# Shaping a minibinder against a bacterial dioxygenase

A tryptophan flanked by arginines marked the binding site on this dioxygenase from Gammaproteobacteria, with a hydrophobic patch to one side and a proline and glutamates to the other. The starting design, a 94-residue minibinder, lay across the site with its second and third helices and the loop between them. All structures and effects described here were computed, not measured, each outcome reflecting how a predicted interface scored.

Target sequence: MSTLPADLVDWLQTLMRAERAGARVMLDSLRQTDEPAVRRRLELLHQGEADSCRHLRACLERLGVQPDTGIGDFHASAMAIEDLELRFDFIGRGQRWVARQIRQRLPEIEAPWLREELQAVLRLHEDGEA

Starting binder: QGLSLAELAEAFERIRQRMQDVLERNDDPHEALRQLLALDDEKDAVERRYDFRDYADFLDDGPDDDDAEARAIFARYERRYDAYFDAVAARFRQ

Modelled complex:
Amino acid sequence: MSTLPADLVDWLQTLMRAERAGARVMLDSLRQTDEPAVRRRLELLHQGEADSCRHLRACLERLGVQPDTGIGDFHASAMAIEDLELRFDFIGRGQRWVARQIRQRLPEIEAPWLREELQAVLRLHEDGEA
Amino acid sequence: QGLSLAELAEAFERIRQRMQDVLERNDDPHEALRQLLALDDEKDAVERRYDFRDYADFLDDGPDDDDAEARAIFARYERRYDAYFDAVAARFRQ
């Protein structure tokens, strides 16, 4: 099983839940709009969330831990916001939260492979330019 | 321009007070949420002004007590901010 502290595994699961919730919200939002520019934005955001999920899943699986399947209340809260721009901004708060979590903990992470995966997730959340 | 721990806590407390005011002054959940999100942007800017030690410094010097305290401050205020966002989100379900 994991040779790392249980706190680290719980932390990765929390990040995974946040990314999974965001990815689900983007997919469900796509079903609510036909506007091409909005759909393109949603597809890009979903791809970023899906890429983040892939990195975090790889981390958990390499630690011998199965990702949980929880999404929590965030998805329901986000979907209740009918205005898509407000919904995007609400989700953006969660994305910035993930970036902050990683920035705070990276200095303590010694394993190069784990640092590399987390840096990839961080870049996905900090590179909002395009 | 890195912030001291005291400056960090003061900035977060001022933002918290403004979030509370938003909820007290705005019955419309759309406007309340818009204003909370603007304050969240200010919070993010404050957070970016605190410089955590990089990996190389951590390996050379070990754990940093200031960074541990900064994380505690971030976590304490994050819970407060989340409660305000949860309150606004609940208004959309009514």
């Amino acid at each position: 099983m994991s040779t790392l502290p249980a706190d680290l595994v719980d932390w990765l699961q929390t990040l995974m839940r946040a990314e999974r919730a965001g990815a689900r919200v983007m997919l469900d939002s796509l079903r609510q709009t036909d506007e091409p520019a909005v759909r393109r934005r949603l597809e890009l955001l979903h791809q970023g969330e899906a890429d983040s999920c892939r990195h975090l899943r790889a981390c958990l699986e390499r630690l011998g831990v199965q990702p949980d399947t929880g999404i929590g209340d965030f998805h329901a809260s986000a979907m209740a916001i009918e205005d898509l721009e407000l919904r995007f901004d609400f989700i953006g708060r969660g994305q910035r939260w993930v970036a902050r979590q990683i920035r705070q903990r990276l200095p303590e992470i010694e394993a190069p492979w784990l640092r590399e995966e987390l840096q990839a997730v961080l870049r996905l959340h900090e590179d909002g330019e395009a | 321009q890195g912030l001291s721990l005291a400056e960090l806590a003061e900035a977060f407390e001022r933002i918290r007070q403004r979030m509370q005011d938003v909820l007290e002054r705005n019955d419309d959940p759309h406007e309340a949420l818009r204003q909370l999100l603007a304050l969240d942007d200010e919070k993010d800017a404050v957070e970016r002004r605190y410089d955590f030690r990089d990996y190389a410094d951590f390996l050379d010097d070990g754990p940093d007590d200031d960074d541990a305290e900064a994380r505690a401050i971030f976590a304490r205020y994050e819970r407060r901010y989340d409660a305000y966002f949860d309150a606004v989100a609940a208004r959309f379900r009514q």

Each step made one or more mutations in the binder and compared the result with the running best.

## The hydrophobic patch and helix 3

The first step changed leucine 33 to glutamine in helix 2, where the leucine had rested against the target's Ile81, Leu86 and Phe90. The variant scored far below the starting design and was dropped. The model could not place it reliably, probably because a polar amide suited this oily patch poorly.

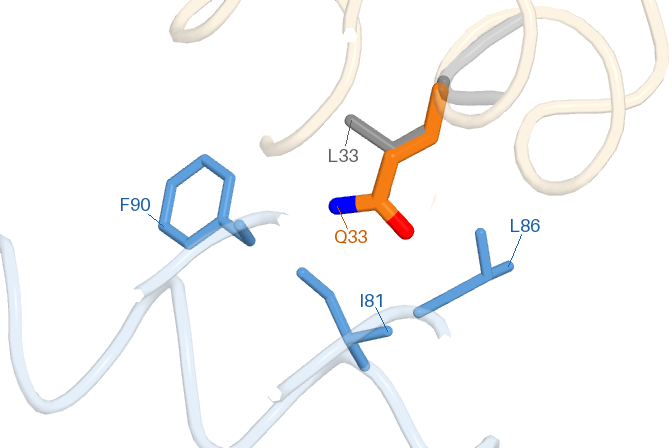
Leucine 33 to glutamine, overlaid on the earlier pose by the target's Ile81, Leu86 and Phe90, with the old side chain gray, the new one orange and target residues blue. Each close-up shows one of several predicted models, with close polar atoms joined by dashes; the text follows the consensus of the predictions, so the two can differ.

Next came glutamate 78 to aspartate in helix 3. The glutamate had leaned on the target's Trp97, hydrogen-bonded to it and formed a salt bridge with Arg100. The mutation was predicted to be advantageous and entered the running best. Aspartate lost the packing but kept both polar interactions, perhaps holding them at less cost in flexibility.

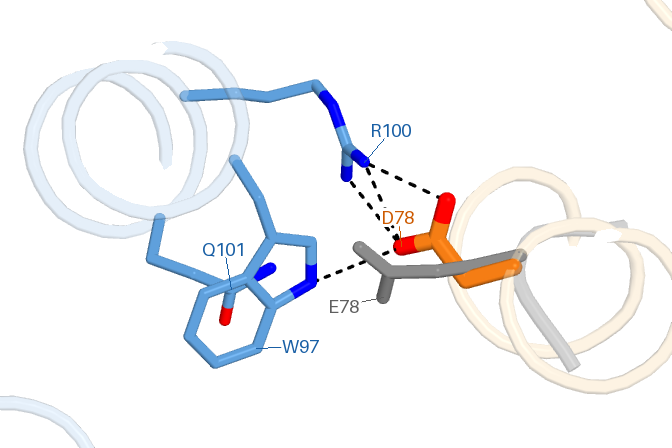
Glutamate 78 to aspartate, with the target's Trp97, Arg100 and Gln101.

Arginine 71 to leucine was then paired with arginine 93 to phenylalanine, both in helix 3. The binder's Arg71 had touched the target's Gln104 and formed a salt bridge with Glu108, while the binder's Arg93 had hydrogen-bonded to the target's Ser77. This design ranked far worse and was discarded. No dependable pose emerged. Neither replacement could make those polar interactions, though their separate effects remained unknown.

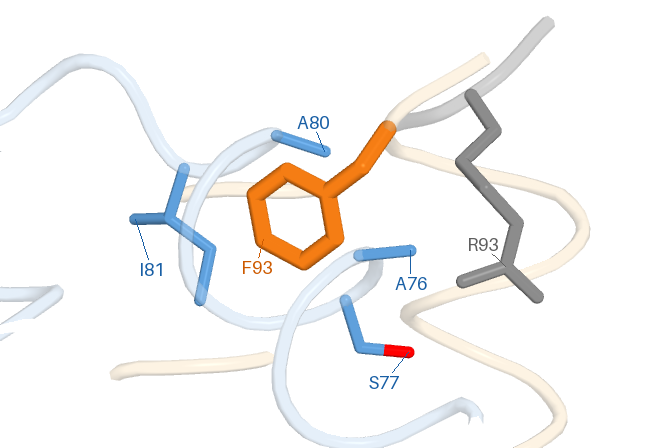
Arginine 93 to phenylalanine, overlaid on the earlier pose near the target's Ala76, Ser77, Ala80 and Ile81.

Alanine 89 to isoleucine enlarged a helix 3 residue that had touched the target's Ser77. It came out ahead in the prediction and was carried forward. Isoleucine also reached the target's Ile81, plausibly filling space that alanine had left empty. Elsewhere, the binder's Phe92 lost contact with Ile81, and its Arg48 gained a salt bridge with the target's Glu129.

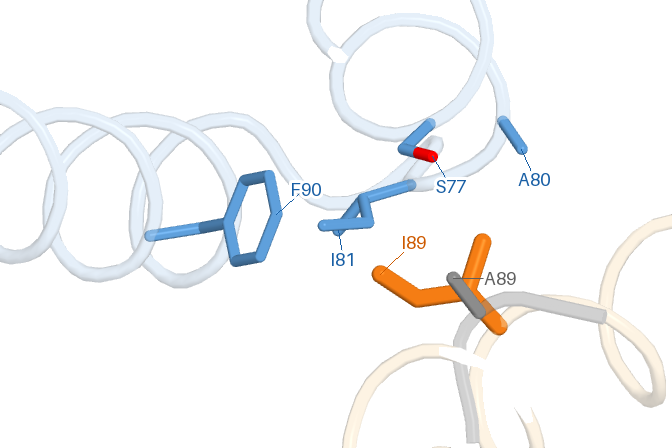
Alanine 89 to isoleucine, with the target's Ser77, Ala80, Ile81 and Phe90.

## Helix 2 and its neighbors

The following step combined leucine 37 to isoleucine with arginine 48 to valine. Leu37 had packed against the target's Asp89 and Phe90, and Arg48 had paired with the target's Glu129 despite lying near its Arg103. The variant was expected to be a weaker binder and was not kept. Isoleucine retained the same partners, whereas valine made no lasting contact. The lost salt bridge was a plausible cause, but a poorer fit of isoleucine could not be excluded.

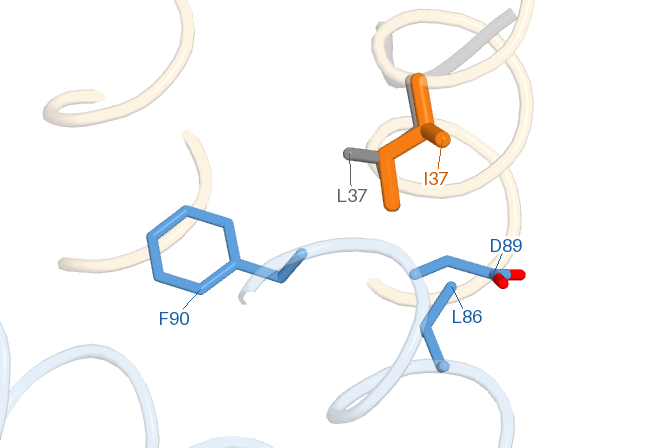
Leucine 37 to isoleucine, with the target's Leu86, Asp89 and Phe90.

Aspartate 21 to alanine, at a helix 1 position with no steady target contact, came with aspartate 41 to arginine, where the aspartate had formed a salt bridge with the target's Arg96. The pair scored above the running best and replaced it. Ala21 stayed out of the interface, and Arg41 put a positive charge beside Arg96, which should have been unfavorable. The binder's Arg71 did gain a hydrogen bond to the backbone of the target's Gln104, but the contacts at the mutated positions did not explain the result.

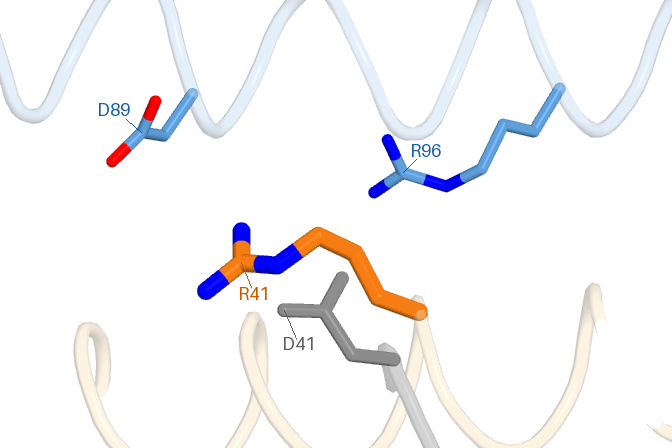
Aspartate 41 to arginine, with the target's Asp89 and Arg96.

Leucine 33 to methionine was tried alongside arginine 53 to methionine. Leu33 now lay against the target's Ile81 and Leu86, while Arg53, in the loop, only grazed the target's Pro107. The mutations were predicted to be tolerated, without benefit, so the running best stood. Met53 remained peripheral, and Met33 covered both of leucine's partners plus Phe90. Set beside the glutamine result, this suggested that nonpolar character mattered more at position 33 than exact shape.

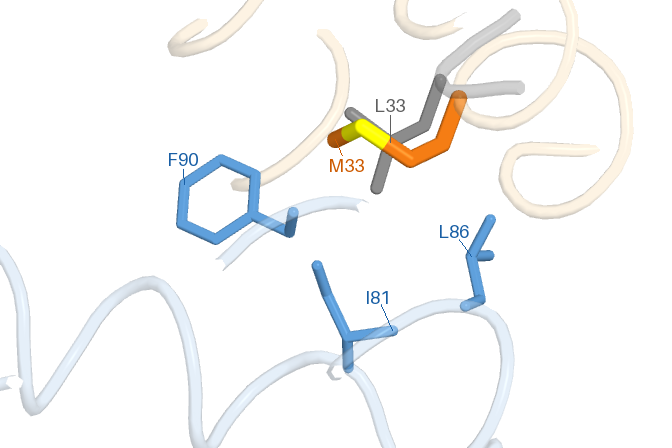
Leucine 33 to methionine, with the target's Ile81, Leu86 and Phe90.

Leucine 37 to glutamate and arginine 71 to aspartate introduced acids together. Leu37 had contacted the target's Asp89, Phe90 and Arg93, and Arg71 had engaged the target's Gln104 and Glu108. The design fell far behind in the prediction and was abandoned. It had no trustworthy pose. Each new acid would have faced a target acid, Asp89 or Glu108, so repulsion may have compounded the lost interactions.

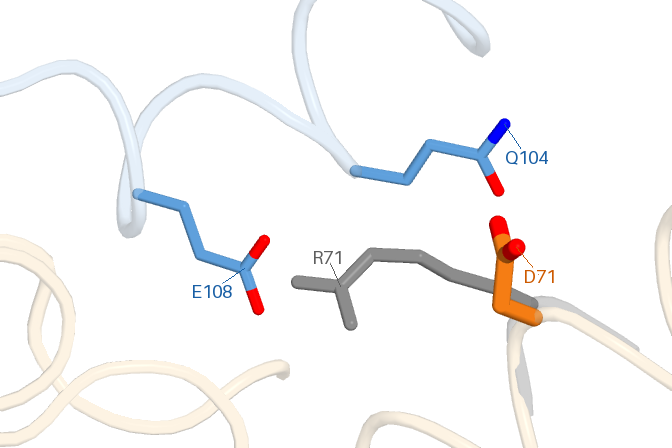
Arginine 71 to aspartate, overlaid on the earlier pose beside the target's Gln104 and Glu108.

## The loop and the start of helix 2

In the loop, arginine 53 to asparagine accompanied phenylalanine 58 to tyrosine. Arg53 had brushed the target's Pro107, and Phe58 had rested on Pro107 and Glu108. The variant ranked about level and was not adopted. Asn53 still made only glancing contact, while Tyr58 left Pro107, stayed on Glu108, and packed against and hydrogen-bonded to the target's Glu110. The new interactions may simply have offset the old.

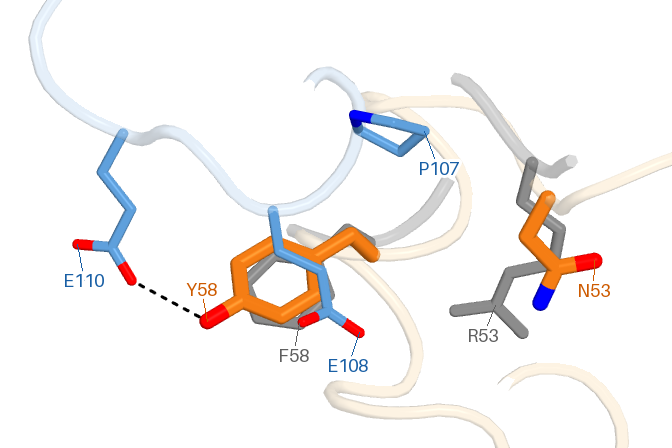
Phenylalanine 58 to tyrosine and arginine 53 to asparagine, with the target's Pro107, Glu108 and Glu110.

Histidine 30 to lysine altered a residue early in helix 2 that had touched the target's Leu86. It scored much the same, leaving the running best in place. Lysine lay against the target's Asp83 instead, with no salt bridge, which suggested an undemanding edge position.

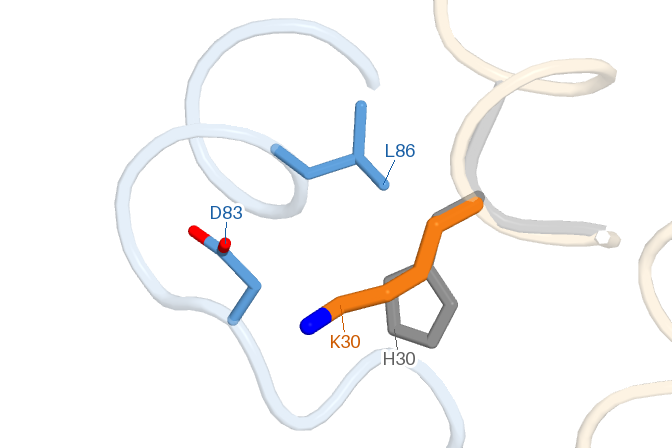
Histidine 30 to lysine, with the target's Asp83 and Leu86.

## Around the target's arginines

Glutamate 47 to threonine in helix 2 was combined with phenylalanine 85 to isoleucine in helix 3. Glu47 had packed against the target's Arg100 and formed a salt bridge with it, and Phe85 had lain on the target's Arg93. The pair was predicted to be damaging and was set aside. Both replacements still touched those arginines, and the binder's Asp44 took up a salt bridge with Arg100, while the hydrogen bond to the target's Ser77 disappeared. Losing the acid or the flat aromatic ring could have been responsible.

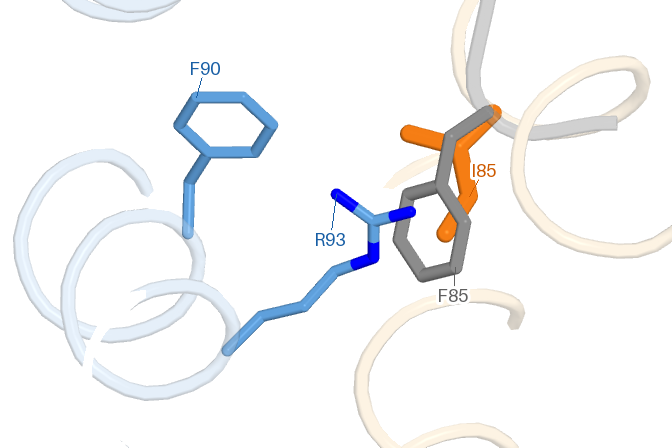
Phenylalanine 85 to isoleucine, with the target's Phe90 and Arg93.

Glutamate 10 to alanine, away from the interface in helix 1, was made with lysine 43 to phenylalanine in helix 2. The lysine had held its positive charge close to the target's Arg100. This design was expected to be a stronger binder and became the running best. Ala10 made no steady contact, but Phe43 packed against Arg100. That arginine exchanged its salt bridge to the binder's Glu47 for bridges to Asp40 and Asp44, while the binder's Phe58 loosened its hold on the target. Replacing repulsion with an aromatic surface was the likeliest explanation, although neither mutation was tested alone.

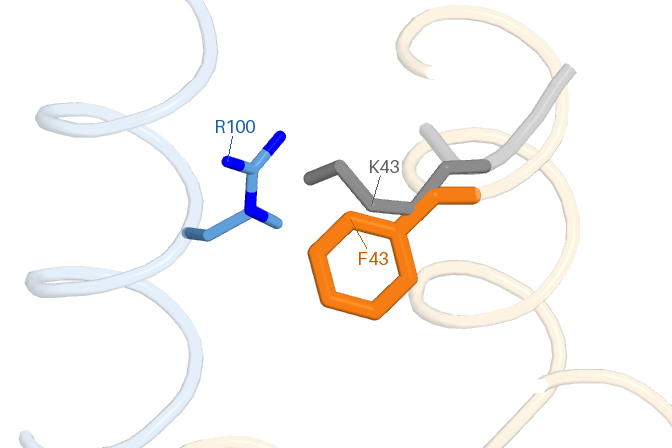
Lysine 43 to phenylalanine, with the target's Arg100.

Leucine 33 to tyrosine and aspartate 40 to tryptophan then brought large rings into helix 2. Leu33 had nestled against the target's Ile81 and Leu86, and Asp40 had formed salt bridges with the target's Arg93, Arg96 and Arg100. The variant scored far below the running best and was rejected. Its placement was too uncertain to read contacts from, but crowding at the patch, loss of the central acid, or both could have accounted for the drop.

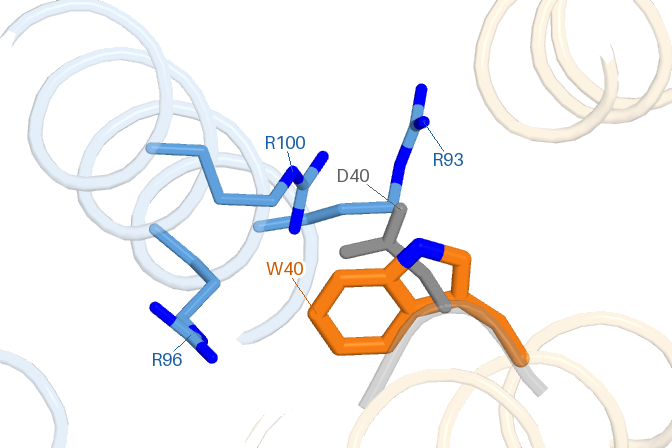
Aspartate 40 to tryptophan, overlaid on the earlier pose among the target's Arg93, Arg96 and Arg100.

Leucine 37 to glutamate returned on its own, again replacing a side chain that touched the target's Asp89, Phe90 and Arg93. It ranked worse and was not retained. The glutamate gained a salt bridge with the target's Arg96, but left Phe90 and sat against the like-charged Asp89, apparently a poor exchange. The drop was smaller than when arginine 71 to aspartate had accompanied it, hinting that the latter did harm of its own, although the running best had changed in between.

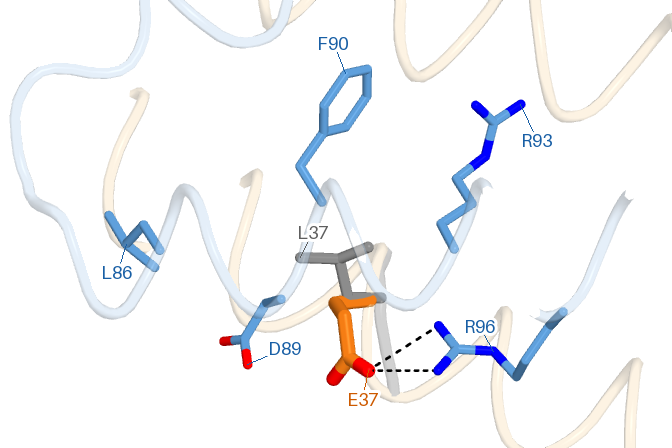
Leucine 37 to glutamate, with the target's Leu86, Asp89, Phe90, Arg93 and Arg96.

## The flanks of the site

Glutamate 47 to serine was paired with phenylalanine 58 to leucine. Glu47 now touched the target's Arg100, formed a salt bridge with Arg103 and hydrogen-bonded to Gln104, while Phe58 only skimmed the target's Glu108. The variant came out even in the prediction and was not carried forward. Ser47 barely reached Arg100, and Leu58 settled on the target's Pro107. Either the acid was dispensable or new packing compensated, so the earlier drop with threonine could not be blamed simply on lost charge.

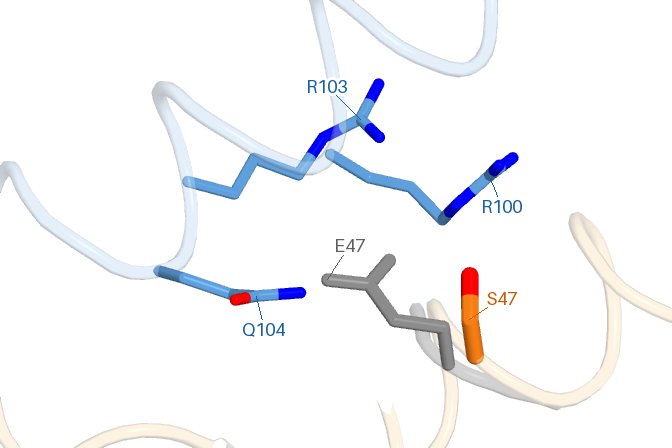
Glutamate 47 to serine, with the target's Arg100, Arg103 and Gln104.

Phenylalanine 92 to isoleucine shrank a residue near the end of helix 3 that had covered the target's Ala80 and Ile81. The mutation was predicted to be neutral and was left out. Isoleucine touched only Ala80, a loss perhaps cushioned by other binder residues around Ile81.

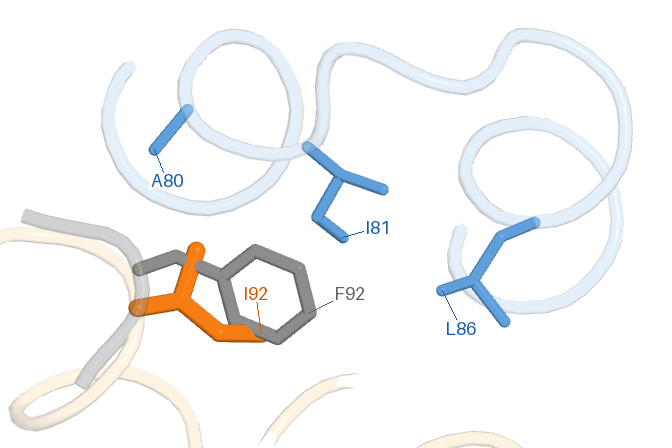
Phenylalanine 92 to isoleucine, with the target's Ala80, Ile81 and Leu86.

## What the target wanted

The best design overall ranked far better than the start and had a confidently predicted interface. It carried glutamate 10 to alanine, aspartate 21 to alanine, aspartate 41 to arginine, lysine 43 to phenylalanine, glutamate 78 to aspartate and alanine 89 to isoleucine.

Final binder: QGLSLAELAAAFERIRQRMQAVLERNDDPHEALRQLLALDREFDAVERRYDFRDYADFLDDGPDDDDAEARAIFARYDRRYDAYFDAVIARFRQ

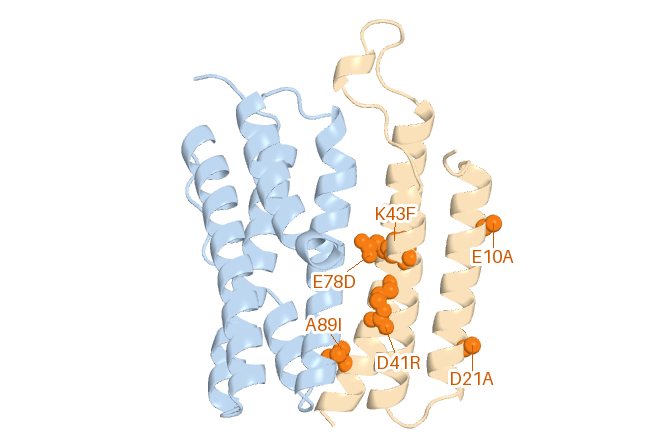
The final complex, with the target pale blue, the binder pale orange and side chains that differ from the start as orange spheres.

At the target's Ile81, Leu86 and Phe90, the predictions favored nonpolar binder residues: leucine or methionine at 33, leucine at 37 and isoleucine at 89. Along the arginines, they favored aspartate at 78, which also engaged the target's Trp97, and a design with phenylalanine in place of lysine at 43. Binder acids at 40, 44 and 82 supplied further salt bridges, and Arg48 and Arg71 met the target's glutamates, though none of these was tested alone. Binder positions 30, 53, 58 and 92 tolerated the alternatives tried.

The predictions argued against glutamine at 33 and an acid at 37. With less certainty, because the mutations came in pairs, they also argued against removing the charge of the binder's Asp40, Arg48 or Arg71.